The target is the cyclophilin-type PPIase domain of peptidyl-prolyl cis-trans isomerase-like 2 from Emericella nidulans. The site combines hydrophobic and polar side chains on its strands with a helical stretch and several loops, and carries a number of lysines and arginines.

Target sequence: QKGYARISTTSGDINLELHTEYAPKAVWNFIKLAKKGYYKDVTFHRNIKGFMIQGGDPTGTGRGGESIWGKYFNDEFEGPLKHDSRGTLSMANKGKNTNSSQFFIAYRALPHLNLKHTIFGHVIDDPTPSSPTLNKLETHPVNPTTNRPTPDIRIVDVTI

The binder is a 122-residue nanobody that starts as: QVQLQESGGGLVQAGGSLRLSCTTSGFIDYINVLSWFRQAPGEEREFVGAIRGFSGDTYYADSVKGRFTISRDNAKNTFYLQMNSLKTEDTAVYYCAARVVFVSKQKPDEYWGQGTQVTVSS

Backbone model:
């Protein structure tokens, strides 16, 4: 029913609970991409303090990434999930029903993103606290024009 | 599209105070950085200060540090520049500028207001 994952980054680990019940396609996509190594060494190409950190594009440009199916898949807005807290894990996209591989983790409540981005998980502190990693990510230096982390923050691996 | 409208400019005596407003017409939740600039006649446009729209962190030019304060009121979609202890060299047209970001768009959009005149008399 519930899924769990860990994103290991060059700044530390992020432990996740995946919302299989409410976003089964997004969760399946994430799990399968992780298991095939799709996210290994992928950068977080955009990091905006007080907003979110975004990654999951193997090209590192923000314009790439494919789903496990090789095509866009539909949004999943069923159930009660809202961007109501720091640590919300949600799909990035290029508009309605354009989910692929990119995702973001919110640094705060982002209610204006409700019904625009599929929420598929949440940062948790089990087995180890993720808050120190999130704080380190949020304060990591970025290029002020592009919001790209300098130096790059990379996903070392995603383990299920 | 974001529109920015400055208001609150005017004539004030040196040592006085004035509060400028920058009202946004939309997308306040998407404003990454709201900046204030000023330009005196014959001078280049000068950075005054900025507020990060998501974190609320503020930054100021050395020439105004301690005298100017930037704040925001999300309910009114408005950012403020509180100017205290005004000097004649603060006389300028003041502009607000916004950098807007979206999850779904890589490059930020940038918007500028038309400016408001502040004149500080001795």
């Amino acid at each position: 029913q519930k899924g769990y994952a860990r994103i290991s980054t060059t700044s530390g680990d992020i432990n996740l609970e995946l919302h299989t019940e409410y976003a089964p396609k997004a969760v399946w996509n994430f799990i399968k991409l992780a298991k095939k190594g799709y996210y290994k060494d992928v950068t977080f190409h955009r990091n905006i303090k007080g907003f979110m950190i975004q990654g999951g594009d193997p090209t590192g440009t923000g314009r790439g990434g494919e789903s496990i199916w090789g095509k866009y898949f539909n949004d999943e807005f069923e159930g009660p999930l809202k961007h109501d807290s720091r640590g919300t894990l949600s799909m990035a996209n290029k508009g309605k029903n354009t989910n692929s591989s990119q995702f973001f983790i919110a640094y705060r409540a982002l209610p204006h993103l409700n019904l625009k981005h599929t929420i598929f998980g949440h940062v948790i502190d089990d087995p180890t606290p993720s808050s120190p990693t999130l704080n380190k990510l949020e304060t990591h230096p970025v290029n002020p024009t592009t919001n790209r982390p300098t130096p790059d923050i990379r996903i070392v691996d995603v383990t299920i | 599209q974001v529109q920015l409208q400055e208001s609150g400019g005017g004539l004030v005596q040196a040592g006085g105070s004035l509060r400028l407003s920058c009202t946004t017409s939309g997308f306040i939740d998407y404003i990454n950085v709201l900046s204030w600039f000023r330009q005196a006649p014959g001078e280049e446009r000068e950075f005054v200060g900025a507020i990060r729209g998501f974190s609320g962190d503020t930054y100021y030019a050395d020439s105004v540090k301690g005298r100017f304060t930037i704040s925001r009121d999300n309910a009114k979609n408005t950012f403020y520049l509180q100017m205290n202890s005004l000097k004649t060299e603060d006389t300028a047209v003041y502009y607000c500028a916004a950098r807007v970001v979206f999850v779904s768009k890589q490059k930020p959009d940038e918007y500028w207001g038309q400016g408001t005149q502040v004149t500080v008399s001795s």

All structures and changes in binding described here come from computation, not from experiment. Numbering runs sequentially along each chain, without an antibody scheme. Each mutant is made from the parent, the best design so far, and replaces it only if it fares better.

Q: Binder V103, in CDR3, sits against target F51, A92, F104 and H117. What does V103W do?

A: It is predicted to destabilize the complex. Valine has those contacts and a backbone hydrogen bond to target R46, whereas the mutant cannot be placed reliably. The pocket is probably too small for tryptophan.

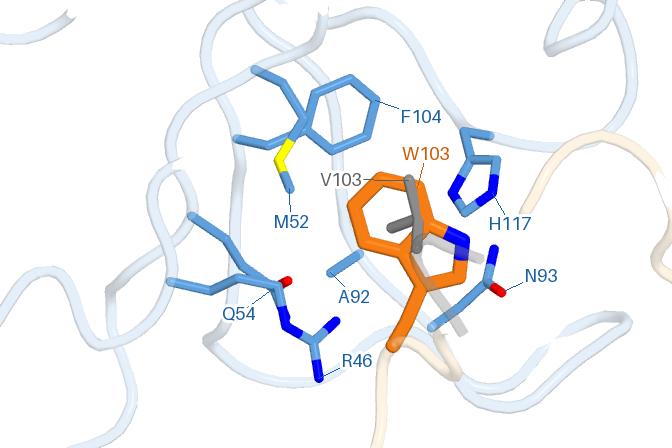
V103W, with the old side chain in gray, the new one in orange, and target residues including R46, A92, F104 and H117 in blue. These views use one predicted model apiece and draw its polar contacts as dashes; the discussion ignores those that don't recur across predictions.

Q: What happens when N32D in CDR1, F54Q in CDR2 and Q106S in CDR3 come together?

A: Predicted binding is much stronger, and this mutant becomes the parent. D32 hydrogen-bonds to target N147, which N32 only grazed. Binder Q54 gives up the phenylalanine's packing against target I48, G50 and F51, while S106 stays against target G62 but loses glutamine's hydrogen bond to H45.

The binder also shifts. Its Y30 leaves target H112 and K116, and its D29 gains a backbone hydrogen bond to H112, contact with L113 and a salt bridge to K116. No single mutation can take the credit.

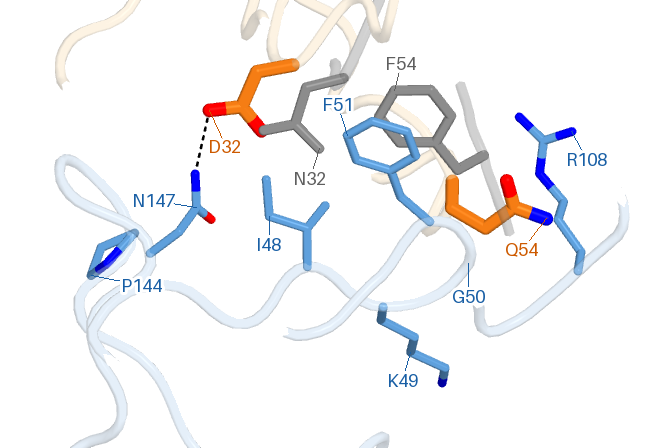
F54Q and N32D, with target residues including I48, K49, F51 and N147.

Q: Does R52K, which exchanges one positive CDR2 side chain for another, matter?

A: Predicted affinity is about the same, so R52 stays. Arginine rests against target P144. Lysine hydrogen-bonds to that proline's backbone, but binder R99 loses its own bond there, so gain and loss may cancel.

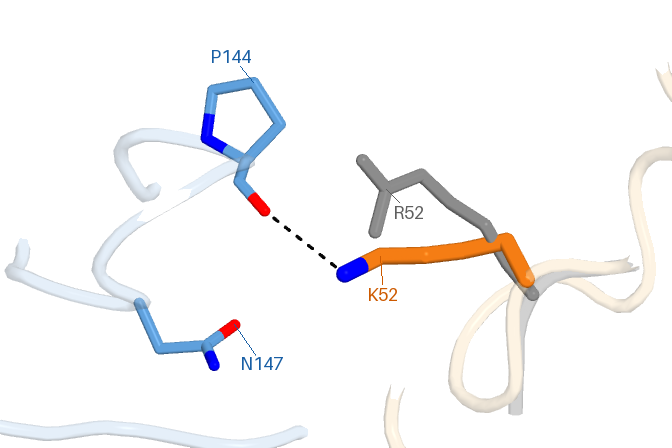
R52K beside target P144 and N147.

Q: How does F102R, a charge in place of a CDR3 ring, fare?

A: The calculation is essentially indifferent, and the parent is kept. Both residues hydrogen-bond to target R46 through their backbone, which may explain the tolerance. Meanwhile, binder D29 and Y30 return to their starting contacts with target H112 and K116.

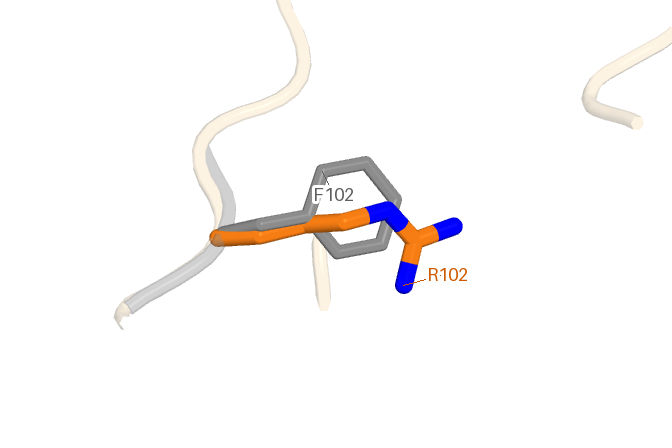
F102R, with no target residue near enough to be drawn.

Q: What comes of combining Y30F, Q54F and V103G, one in each CDR?

A: The modelled interface deteriorates sharply, leaving no dependable pose. In the parent, Y30 lies against target I48 and F51, binder Q54 brushes target K49, and V103 occupies its pocket. Glycine would empty that pocket and loosen the loop, a plausible cause, though this mutant does not isolate it.

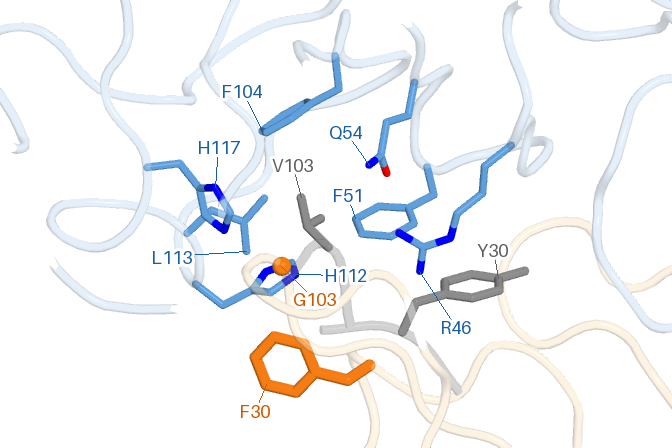
V103G and Y30F, with target residues including F51, F104, H112 and H117.

Q: What if D29W replaces a small CDR1 acid with a large aromatic?

A: Predicted affinity is far lower. Tryptophan leans on target R108 and H112 but lacks aspartate's salt bridge to K116, backbone bond to H112 and contact with L113. Binder Y30 also leaves target I48 and F51. The new packing apparently cannot repay these losses.

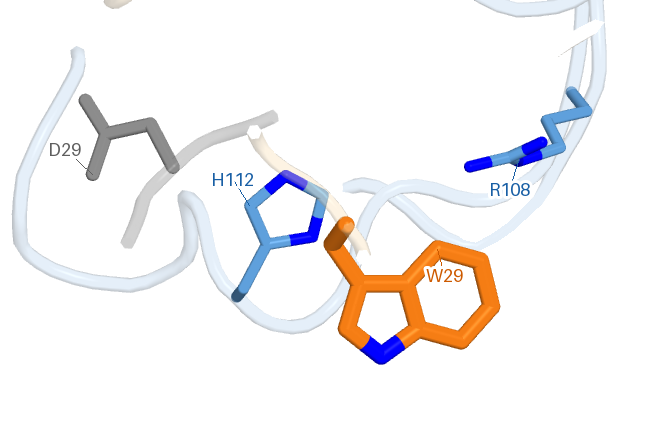
D29W near target R108 and H112, with the old binder laid onto the new pose.

Q: Also in CDR1, what is the effect of D32H?

A: It is strongly disfavored by the calculation. Histidine trades the hydrogen bond with target N147 for bonds to the backbone of P144 and T145. Binder R99 loses its bond to P144, and binder D29 its salt bridge. The larger ring seems to make its contacts at the expense of existing ones.

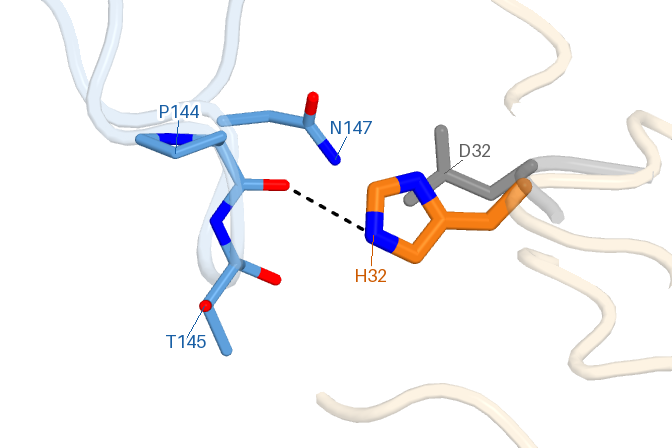
D32H beside target P144, T145 and N147.

Q: How does the complex respond to R99Y, near the start of CDR3?

A: Predicted binding is much weaker. Arginine hydrogen-bonds to the backbone of target P144 and touches T145, while the tyrosine mutant has no trustworthy placement. A long, flexible hydrogen-bond donor probably reaches this loop in a way that a rigid ring cannot.

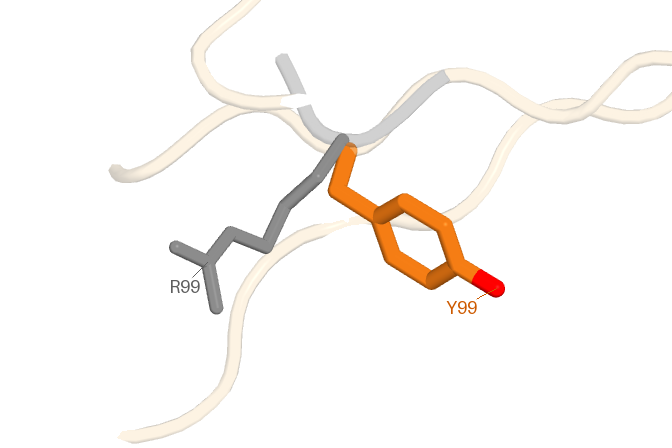
R99Y, with the old binder laid onto the new pose and no target residue close enough to show.

Q: And K105Y, farther along CDR3?

A: This mutation is predicted to destabilize the complex greatly. K105 bonds to target R46 through its backbone, and the mutant's pose is too uncertain to interpret. Tyrosine could in principle make the same bond, so that contact does not explain the result.

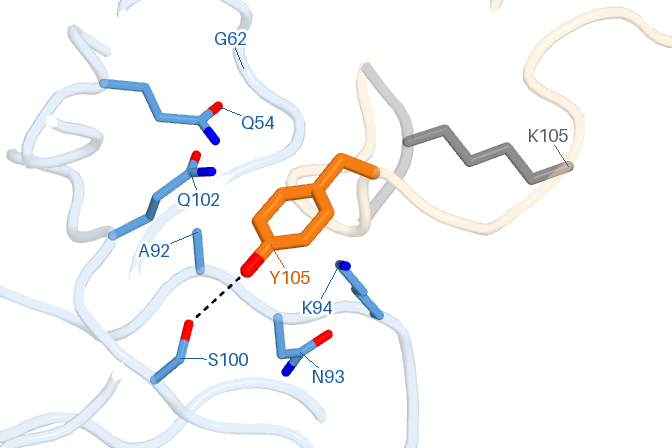
K105Y, with target residues including Q54, G62, N93 and Q102.

Q: S104T adds a methyl group to CDR3. What follows?

A: Predicted affinity is lower. Threonine touches target K94 just as serine does, but binder D29, D32 and R99 lose their polar links to target K116, N147 and P144, respectively. The branched side chain may nudge the whole binder out of alignment.

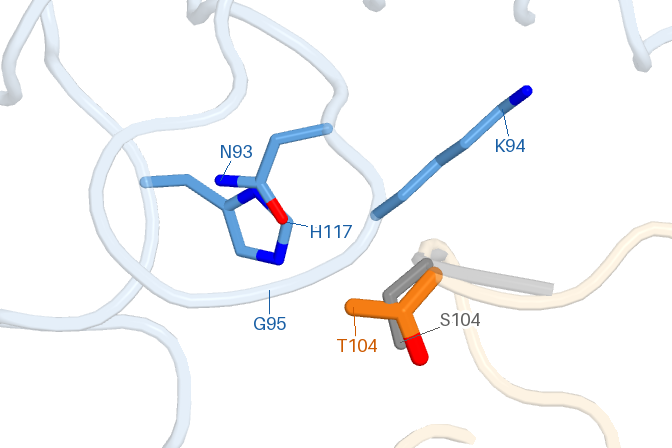
S104T beside target N93, K94, G95 and H117.

Q: F102Y adds a hydroxyl to a CDR3 ring. Does anything change?

A: The modelled interface improves slightly, and Y102 is carried forward. The backbone hydrogen bond to target R46 persists and no new contact appears, so the contacts leave this small gain unexplained.

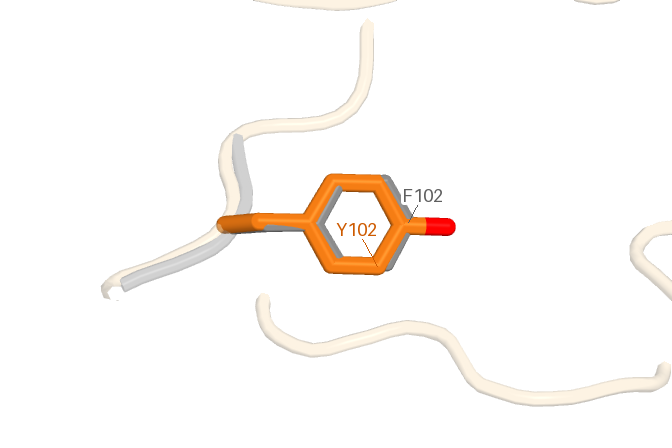
F102Y, with no target residue within drawing distance.

Q: What does D29F, with a smaller ring than tryptophan, do in CDR1?

A: The calculation disfavors it heavily. Phenylalanine rests on target H112, without aspartate's backbone bond there or its salt bridge to K116. Binder Y30 moves from target I48 and F51 to H112 and K116. Both aromatic replacements thus suggest that a small acid suits this position beside the target's lysine.

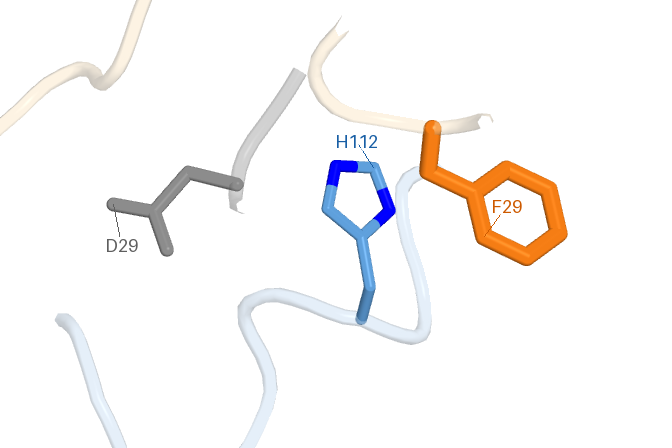
D29F near target H112, with the old binder laid onto the new pose.

Q: What happens when S106F puts a ring in place of a small CDR3 side chain?

A: Predicted binding hardly changes, and S106 stays. Phenylalanine keeps the contact with target G62 and also reaches R63, while binder R52 gains contacts with target P144 and N147. There seems to be room here, but extra contacts need not make a better design.

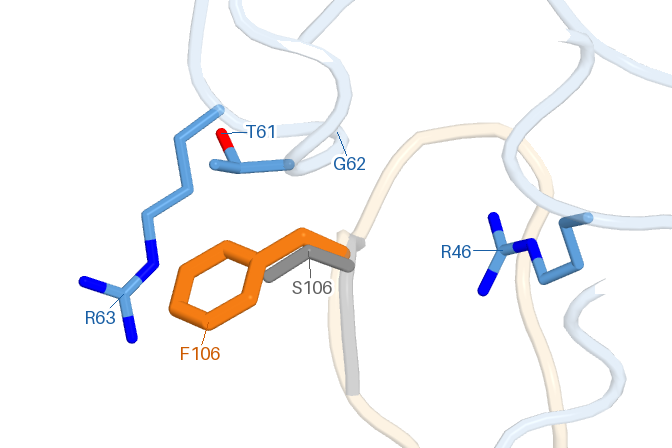
S106F beside target R46, T61, G62 and R63.

Q: How does Q54D, which brings a negative charge into the binder's CDR2, turn out?

A: It is predicted to stabilize the complex, and the mutant becomes the parent. Glutamine, as modelled by this stage, touches target I48 and K49 and hydrogen-bonds to N147, whereas aspartate only grazes K49. Direct contacts therefore do not explain the gain, although longer-range attraction to that lysine may contribute.

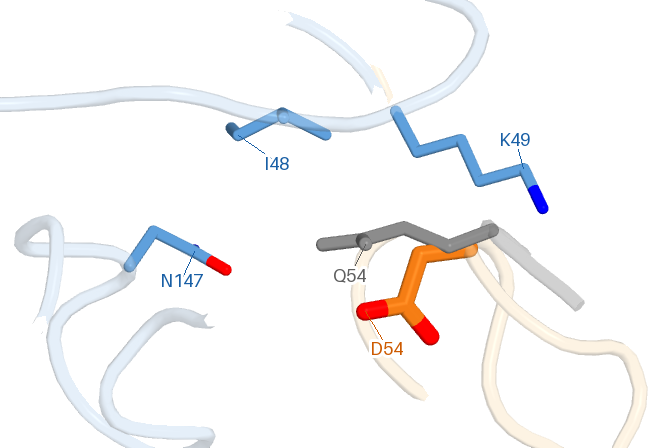
Binder Q54D near target I48, K49 and N147.

Q: Y30L exchanges a CDR1 aromatic for a branched aliphatic side chain. What is the result?

A: The modelled interface deteriorates severely. Tyrosine covers target I48 and F51, but with leucine no reliable pose emerges. Hydrophobic character alone appears insufficient, perhaps because leucine lacks the ring's reach and flat face.

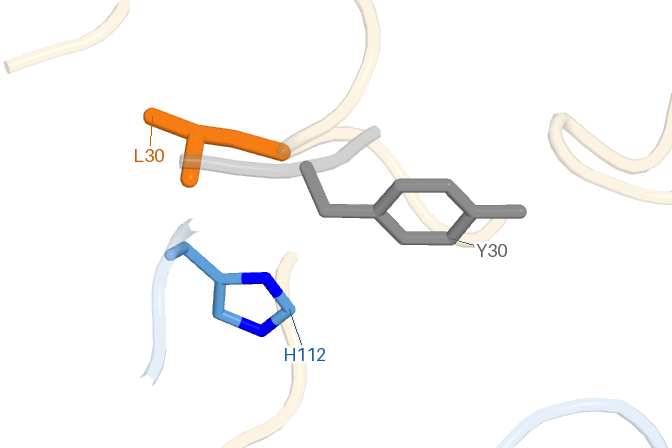
Y30L near target H112, with the old binder laid onto the new pose.

Q: What about Y30F on its own?

A: Predicted affinity is essentially unchanged, so Y30 stays. Phenylalanine covers the same target residues, I48 and F51, suggesting that the ring matters more than the hydroxyl. Elsewhere, binder D32 loses its bond to target N147, while binder D54 settles against target K49 and binder V103 gains a backbone bond to target R46. This also makes Y30F a less likely culprit in its earlier combination with Q54F and V103G.

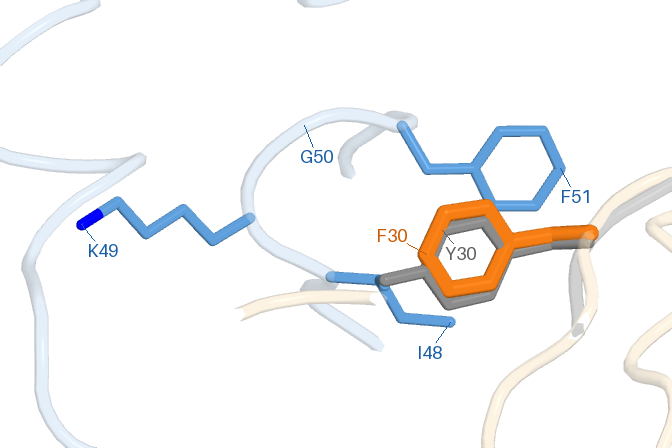
Y30F beside target I48, K49, G50 and F51.

The best design overall carries N32D, F54D (by way of glutamine), F102Y and Q106S. Its interface is modelled with confidence, and its predicted binding is far stronger than that of the starting nanobody.

Final sequence: QVQLQESGGGLVQAGGSLRLSCTTSGFIDYIDVLSWFRQAPGEEREFVGAIRGDSGDTYYADSVKGRFTISRDNAKNTFYLQMNSLKTEDTAVYYCAARVVYVSKSKPDEYWGQGTQVTVSS

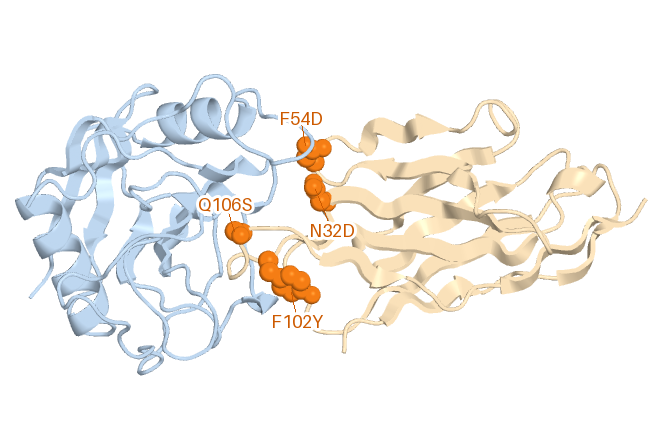
The final complex, with the target in pale blue, the binder in pale orange and the side chains that differ from the start as orange spheres.

The predictions favor a binder that sets a compact hydrophobic side chain, V103, among target F51, A92, F104 and H117, and lays an aromatic ring at position 30 over target I48 and F51. Polar links support this core: binder D29 to target K116, binder R99 to the backbone of target P144, and the backbones of binder residues 102 and 105 to target R46. Aspartate is also preferred to histidine at binder position 32, near target N147, and to glutamine at 54, near target K49.

Binder positions 52, 102 and 106 accept the alternatives tried, with a slight preference for tyrosine at 102. The changes to avoid, by these calculations, are aromatics at 29, leucine at 30, tryptophan at 103, threonine in place of the small S104, and tyrosine in place of the long, positive R99 or K105.